Side-chain choices in a minibinder against a Burkholderiales decarboxylase

A tyrosine at the end of a helix is the landmark of this site on a decarboxylase from Burkholderiales. Nearby runs another target helix, lined with glycine, alanine and aliphatic residues, and a 78-residue minibinder is modeled across both. All structures and outcomes here are computed rather than measured, so each statement about binding is a prediction.

Target sequence: MSDAHTPLSGAAILDALKSAEIEYVISVPDLTTSDGVLRPLATDPQLKLLRVCREEEAIGICAGLLAGGKRAAILIQYTGFLASMNAIRAIAMEYRQPICMLVGLLFADAPEDPRQSANYGVNRMIPLIEAMGMPYRLARNTDEAAAIAPAITRAFDLSEPLTVLITRYPGA

Starting binder: MRFRMIEPSDDPLVQNLADFALAVAYVGEPVTAKLGDKYRLEVTQDEDGILTARLFQISDDGETEELIAEVQLEEVKD

Co-folded model of the target and the binder:
């Protein structure tokens, strides 16, 4: 059965990134759950997709690009966030770099509140992010996707990290 | 373009620094920038394409810096 209605537009996410003046999006090659974002991003004339082998590599490359005056954001799955926590701790939190992470929550089984997910890793994301003191938002629908742009701009202005939890599979 | 540490290291500080340095391939010029209040990053590339990244710790009064990590990367040739 296909989901006949998709309340979260992938195009709105891409437009938000462009509105926040993101030039590079850093992603892991096997991040297939972001088809509504990753596929159109790969052919977008304004956004440059950088594919890396490991998610923690993305954290460091993002920080290096920022240090070089290039705005970048990261697109990963929640498992990539979990695998990268030491780099996130060091670079985003301790170095206070405006690392903006768009984090896909696989399964989409509790899109309104990921803490209610039946999947252990997904239901731990908000508690872990809060324990780190990391600013975060949910992108549950197209309006919240559009709100990402001012949130990213503020993160750059304040030099603070930001995690956006994408709770539904974005549509084309 | 792929790079690797000329001398591999398991030290997370050095690994993070190497990842910072990879970005210079996209920036296209040397990088120097503060990382928060306590650190400064330098990345340069020589005529042979070797990346050198240095991390400095800035003293509490901001007047001196100490080099605390350095790494060199070379392009992986297939």
């Amino acid at each position: 059965m296909s989901d006949a209605h998709t309340p979260l537009s992938g195009a709105a996410i891409l437009d938000a990134l462009k509105s926040a003046e993101i030039e590079y999006v850093i992603s892991v090659p096997d991040l297939t759950t972001s088809d509504g974002v990753l596929r159109p991003l790969a052919t977008d004339p304004q956004l440059k997709l950088l594919r890396v082998c490991r998610e923690e590599e993305a954290i460091g490359i993002c920080a290096g690009l920022l240090a070089g005056g290039k705005r970048a954001a990261i697109l990963i799955q929640y498992t990539g966030f979990l695998a990268s926590m030491n780099a996130i701790r060091a670079i985003a939190m301790e170095y206070r770099q405006p690392i903006c992470m768009l984090v896909g929550l696989l399964f989409a089984d509790a899109p309104e509140d990921p803490r209610q997910s039946a999947n252990y890793g997904v239901n731990r994301m908000i508690p872990l992010i809060e324990a780190m003191g990391m600013p975060y938002r949910l992108a549950r629908n197209t309006d919240e996707a559009a709100a990402i742009a001012p949130a990213i701009t503020r993160a750059f202005d304040l030099s603070e990290p930001l995690t956006v939890l994408i709770t539904r599979y974005p549509g084309a | 373009m792929r790079f690797r540490m000329i001398e591999p290291s398991d030290d997370p500080l050095v690994q993070n620094l190497a990842d910072f340095a990879l970005a210079v391939a996209y920036v296209g010029e040397p990088v120097t920038a503060k990382l928060g209040d306590k650190y400064r990053l330098e990345v340069t590339q020589d005529e042979d394409g070797i990346l050198t990244a240095r991390l400095f710790q800035i003293s509490d009064d901001g007047e001196t810096e100490e080099l605390i990590a350095e790494v060199q990367l070379e392009e992986v040739k297939d």

The binder's first helix lies along the target from Glu57 to Gly68, while its second strand and the following loop reach target Ala67, Tyr95 and Arg96. Each round edits the binder and is compared with the reference, the best design so far, initially the starting sequence.

Round 1 combines Tyr26 to Val with Gly36 to Tyr and is strongly disfavored by the calculation. In the reference, binder Tyr26 rests against target Tyr24, Leu50 and Leu65, and binder Gly36 shares a backbone hydrogen bond with target Tyr95. The variant cannot be placed reliably, so its contacts are unknown. The loop may need glycine's conformational freedom, but either edit could be responsible.

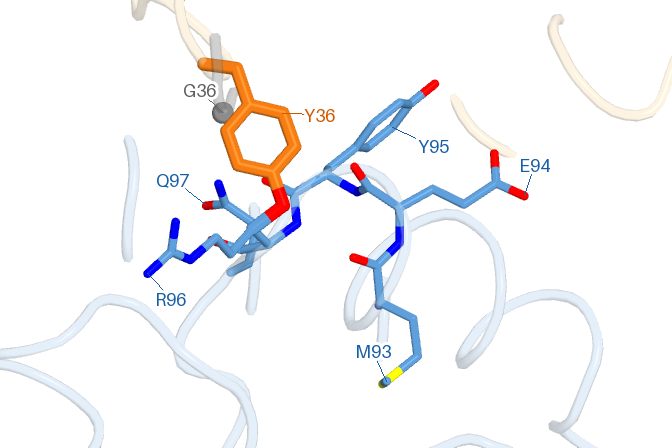
Gly36 to Tyr near target Glu94, Tyr95 and Arg96, with the old side chain gray, the new one orange and target residues blue. Dashes in these pictures mark polar contacts in a single prediction; the discussion ignores those that don't recur across predictions.

In round 2, Leu35 to Tyr is predicted to be highly deleterious. The leucine lies against target Tyr95, and its replacement yields no dependable model of the complex. A longer, rigid ring probably fits poorly between the binder's strand and the target.

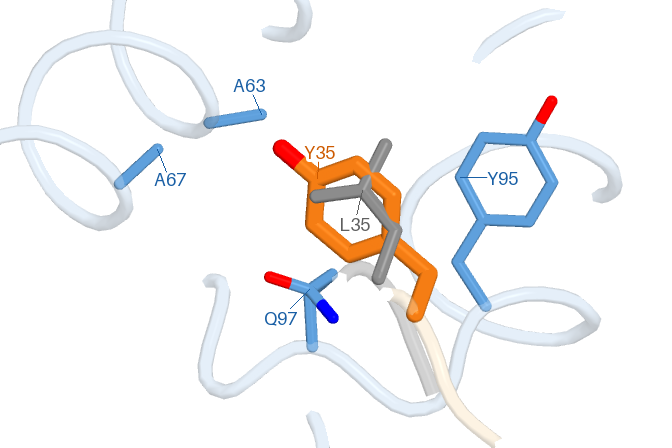
Leu35 to Tyr with target Ala63, Ala67, Tyr95 and Gln97.

Round 3, Asp19 to Lys, makes the design much less likely to bind, by the model. The aspartate touches target Gly60 and Glu57, whose negative charge it shares. A positive side chain might seem a natural partner, yet the variant has no convincing placement. Lysine's length may outweigh any electrostatic attraction.

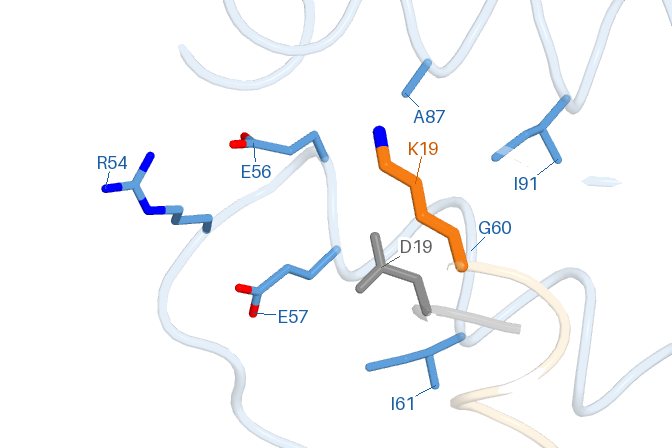
Asp19 to Lys with target Arg54, Glu56, Glu57, Gly60 and Ile61.

The calculation also strongly disfavors round 4, Ala33 to Leu. The binder's alanine meets target Ala67, whereas the leucine variant gives no trustworthy arrangement. Two methyl groups allow a close approach, and a larger side chain plausibly holds the strand away.

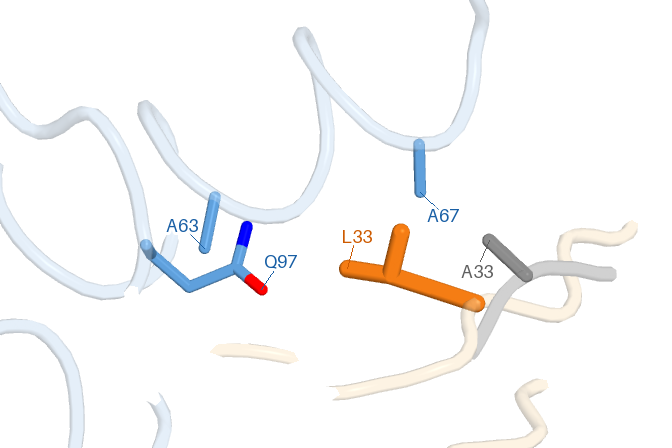
Ala33 to Leu with target Ala63, Ala67 and Gln97.

In round 5, Ala23 to Gly is predicted to be highly beneficial. The alanine presses on target Gly64 and Leu65, while glycine only grazes these and Ile61. Around it, binder Asp19 gains a backbone hydrogen bond with target Ile61, binder Val24 reaches target Gly64, and binder Tyr26 exchanges its interactions with target Tyr24 for contact with Ile61. Binder Phe20 loses touch with target Gly60. Glycine usually costs helix stability, but removing the methyl group here appears to let the two helices settle closer together. This variant becomes the reference.

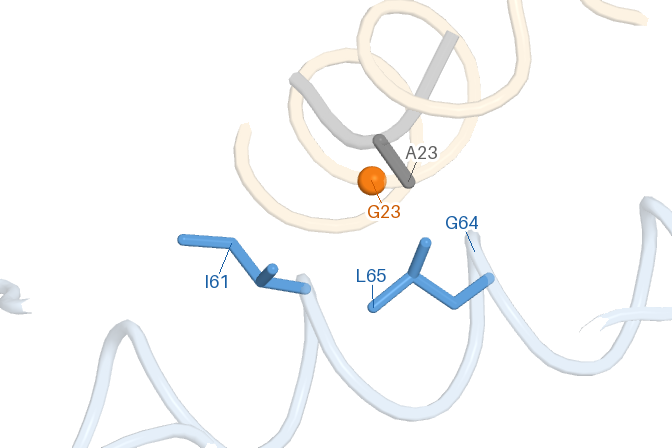
Ala23 to Gly with target Ile61, Gly64 and Leu65.

Round 6 pairs Phe20 to Tyr with Asp37 to Tyr and is predicted to be neutral. The ring at position 20 keeps target Ala63, Ile91 and Tyr95 and adds Gly64. Position 37 trades a salt bridge with target Arg96 for simple packing, and binder Ala33 loses target Ala67. The salt bridge may be dispensable, or the edits may offset each other. Neither is kept.

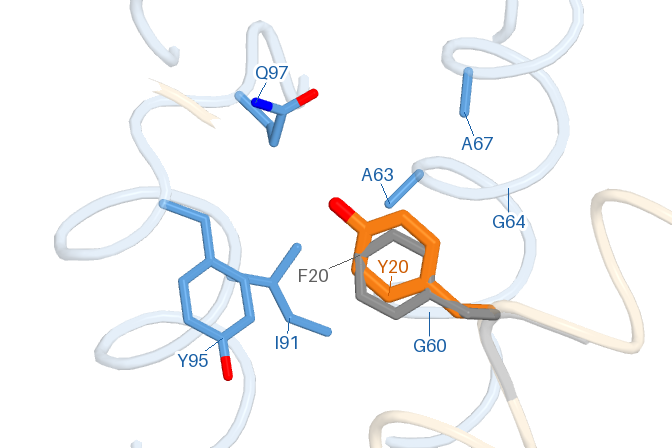
Phe20 to Tyr with target Ala63, Gly64, Ile91 and Tyr95.

Val27 to Met, in round 7, is disfavored by the calculation. Methionine retains valine's contacts with target Leu65 and Gly68 and extends to Lys70. Binder Phe20 gains target Gly64, but binder Ala33 again parts from target Ala67. The longer side chain may shift how the binder sits, so reaching more of the target need not help.

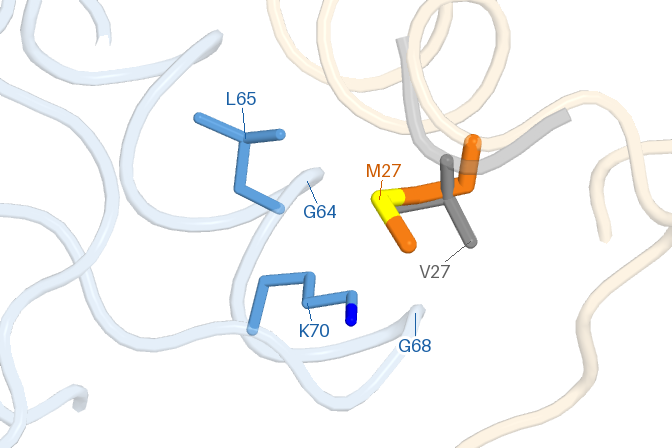
Val27 to Met with target Leu65, Gly68 and Lys70.

Round 8 joins Asp19 to Asn with Leu22 to Ile, and the pair is favored by the calculation. Asparagine preserves the contacts with target Glu57 and Gly60 and the backbone hydrogen bond with Ile61. Isoleucine, like leucine, leans on target Ile61. Binder Val27 gains target Lys70, while binder Tyr26 loses target Ile61. Removing the repulsion from Glu57 with little change in shape is a likely explanation, although the edits are not tested separately. Both enter the reference.

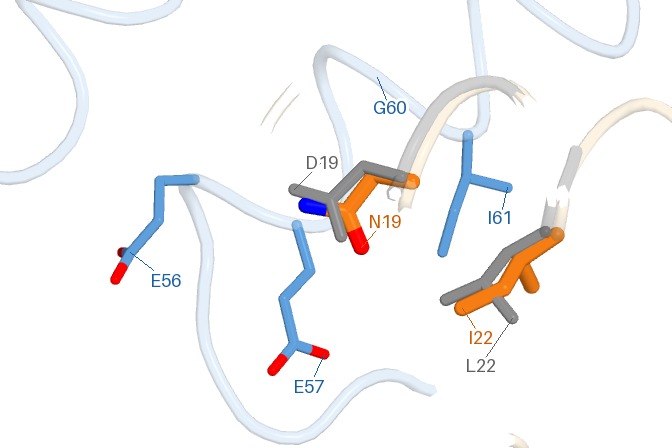
Asp19 to Asn and Leu22 to Ile with target Glu57, Gly60 and Ile61.

With Gly23 to Thr in round 9, the design is far less likely to bind, by the model. Glycine skims target Ile61, Gly64 and Leu65, and threonine leaves no reliable complex to inspect. Since alanine also ranks well below glycine, this position seems to lack room for a side chain.

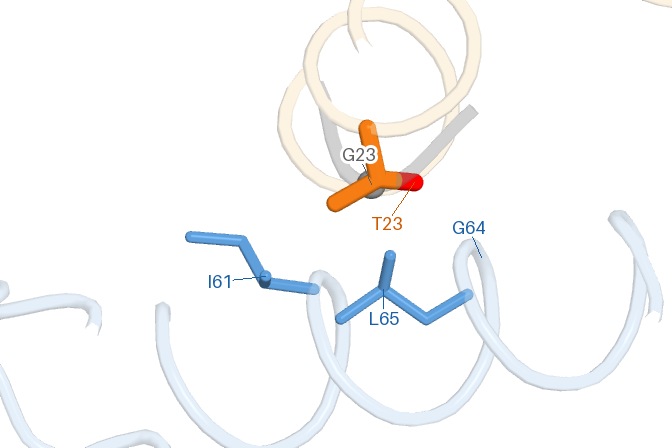
Gly23 to Thr with target Ile61, Gly64 and Leu65.

Round 10, Asn19 to Tyr together with Val27 to Tyr, is predicted to be deleterious. Binder Tyr19 still touches target Glu57 and Gly60 but lacks the backbone hydrogen bond with Ile61. Binder Tyr27 keeps valine's partners and adds hydrogen bonds to the backbone of target Gly64 and Gly68, and binder Tyr26 regains target Ile61. The new bonds apparently fail to compensate for the added bulk or the lost bond, though the cost cannot be assigned to one edit.

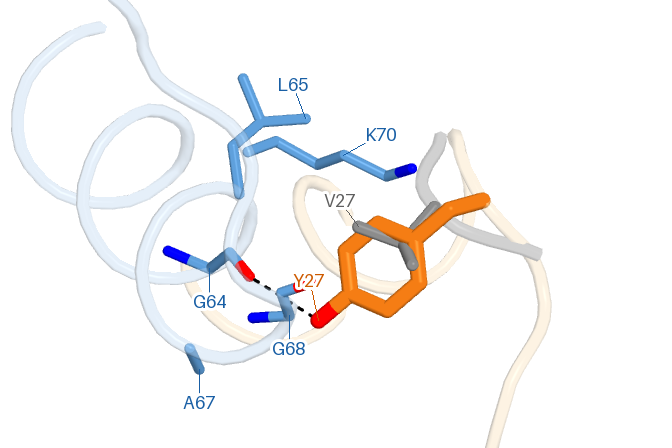
Val27 to Tyr with target Gly64, Leu65, Gly68 and Lys70.

Tyr26 to Asp and Leu41 to Arg, combined in round 11, are disfavored by the calculation. The aspartate keeps target Leu50 and adds a hydrogen bond to target Tyr24 and a salt bridge with target Lys48. Position 41 stays marginal, brushing target Ala63 and Gln97 in place of Ala67. Binder Leu35 gains target Gln97, but binder Asn19 loses its backbone hydrogen bond, and binder Phe20 moves from target Ile91 and Tyr95 to Gly64 and Ala67. Polar gains at the edge may come at the expense of the center.

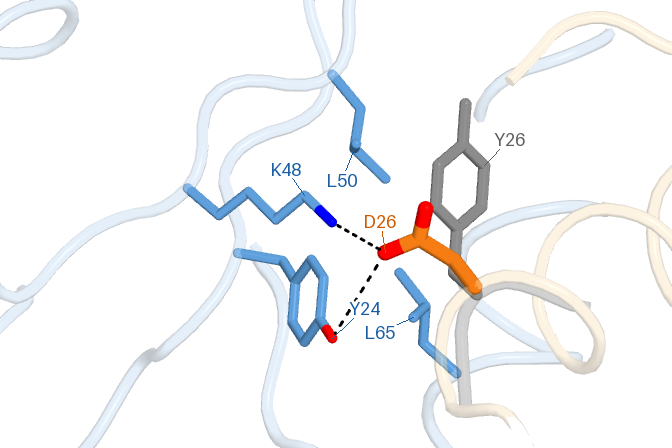
Tyr26 to Asp with target Tyr24, Lys48 and Leu50.

In round 12, Leu13 to Asn is predicted to be neutral. Leucine makes only glancing contact with target Tyr95, as asparagine does with target Arg89. Other binder residues add contacts, including Asn16 with target Ala87, but position 13 itself appears peripheral. The reference stands.

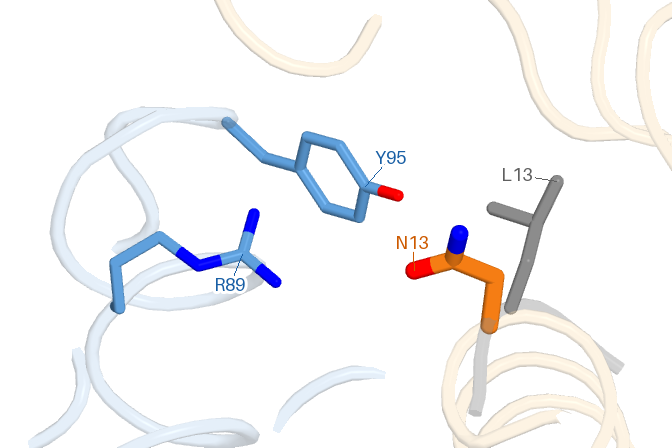
Leu13 to Asn with target Arg89 and Tyr95.

Round 13, Tyr26 to Leu, leaves the design about as likely to bind, by the model. The side chain switches from target Leu50 to Leu65, and binder Phe20 adds target Gly64. One hydrophobic contact seems to substitute for another, and tyrosine is retained.

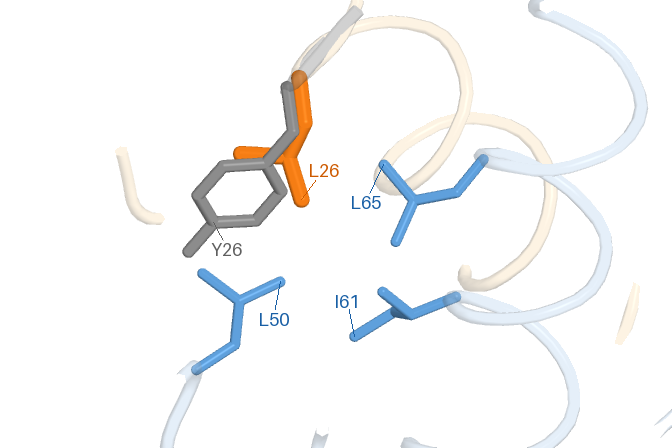
Tyr26 to Leu with target Leu50, Ile61 and Leu65.

Val27 to Trp, in round 14, is strongly disfavored by the calculation. Tryptophan touches target Gly68 and Lys70 but gives up Leu65, although binder Tyr26 picks up target Ile61 and Leu65. Taken with the methionine and tyrosine variants, this suggests that position 27 suits a compact side chain.

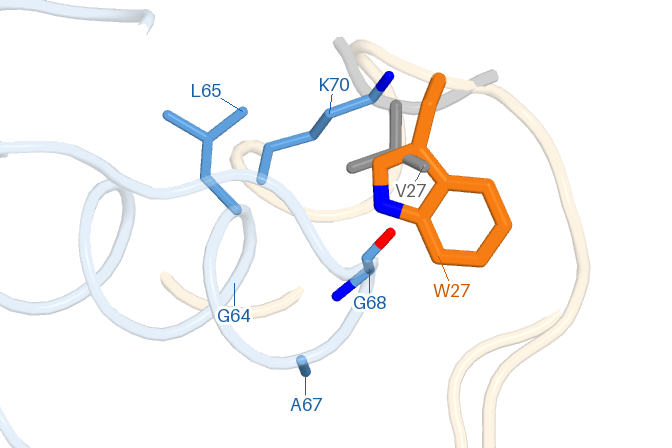
Val27 to Trp with target Leu65, Gly68 and Lys70.

In round 15, Phe20 to Met is predicted to be beneficial. Phenylalanine contacts target Ala63, Ile91 and Tyr95, whereas methionine lies against target Gly60 and Ala63. Binder Leu35 also gains target Gln97. The contacts alone do not explain the gain, but a flexible chain may follow this shallow helical surface better than a ring. The edit is kept.

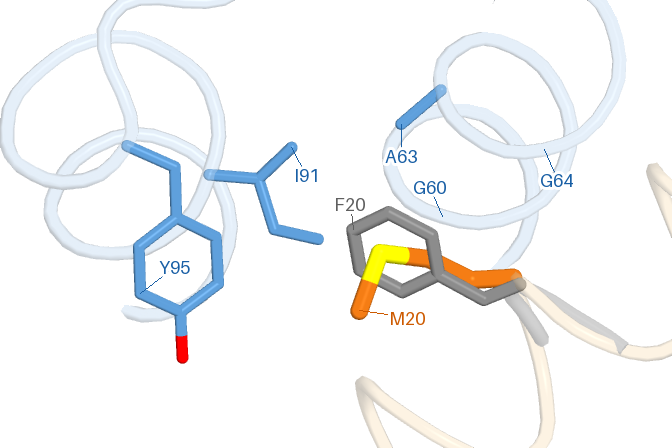
Phe20 to Met with target Gly60, Ala63, Ile91 and Tyr95.

The best design of the series carries Asp19 to Asn, Phe20 to Met, Leu22 to Ile and Ala23 to Gly. The calculation strongly favors it over the start and models its interface with confidence.

Final binder: MRFRMIEPSDDPLVQNLANMAIGVAYVGEPVTAKLGDKYRLEVTQDEDGILTARLFQISDDGETEELIAEVQLEEVKD

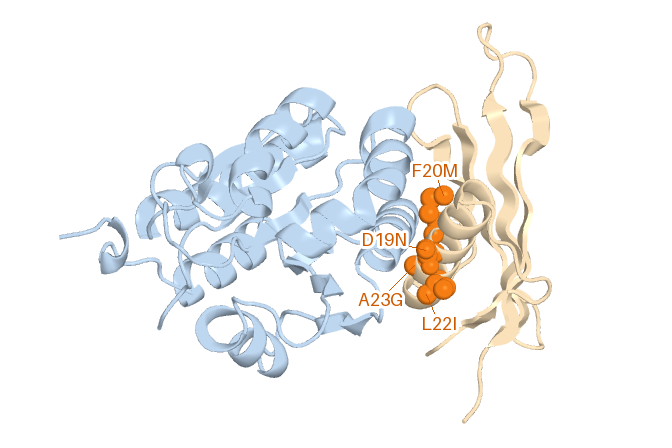
The final complex, with the target pale blue, the binder pale orange and side chains that differ from the start as orange spheres.

For this target, the predictions favor a binder helix that fits closely against target Gly60, Gly64 and Gly68. The clearest preferences in the binder are glycine at 23, flexible methionine at 20 and compact valine at 27. Uncharged asparagine at 19, beside target Glu57, is favored in combination with isoleucine at 22, and position 26 accepts either tyrosine or leucine. On the binder's strand and loop, the best model keeps small Ala33 against target Ala67, with Leu35 and the Gly36 backbone engaging target Tyr95. The predictions argue against lysine at 19 and added bulk at 23, 27, 33 or 35, and against new polar bonds that come with a disturbed fit between the helices.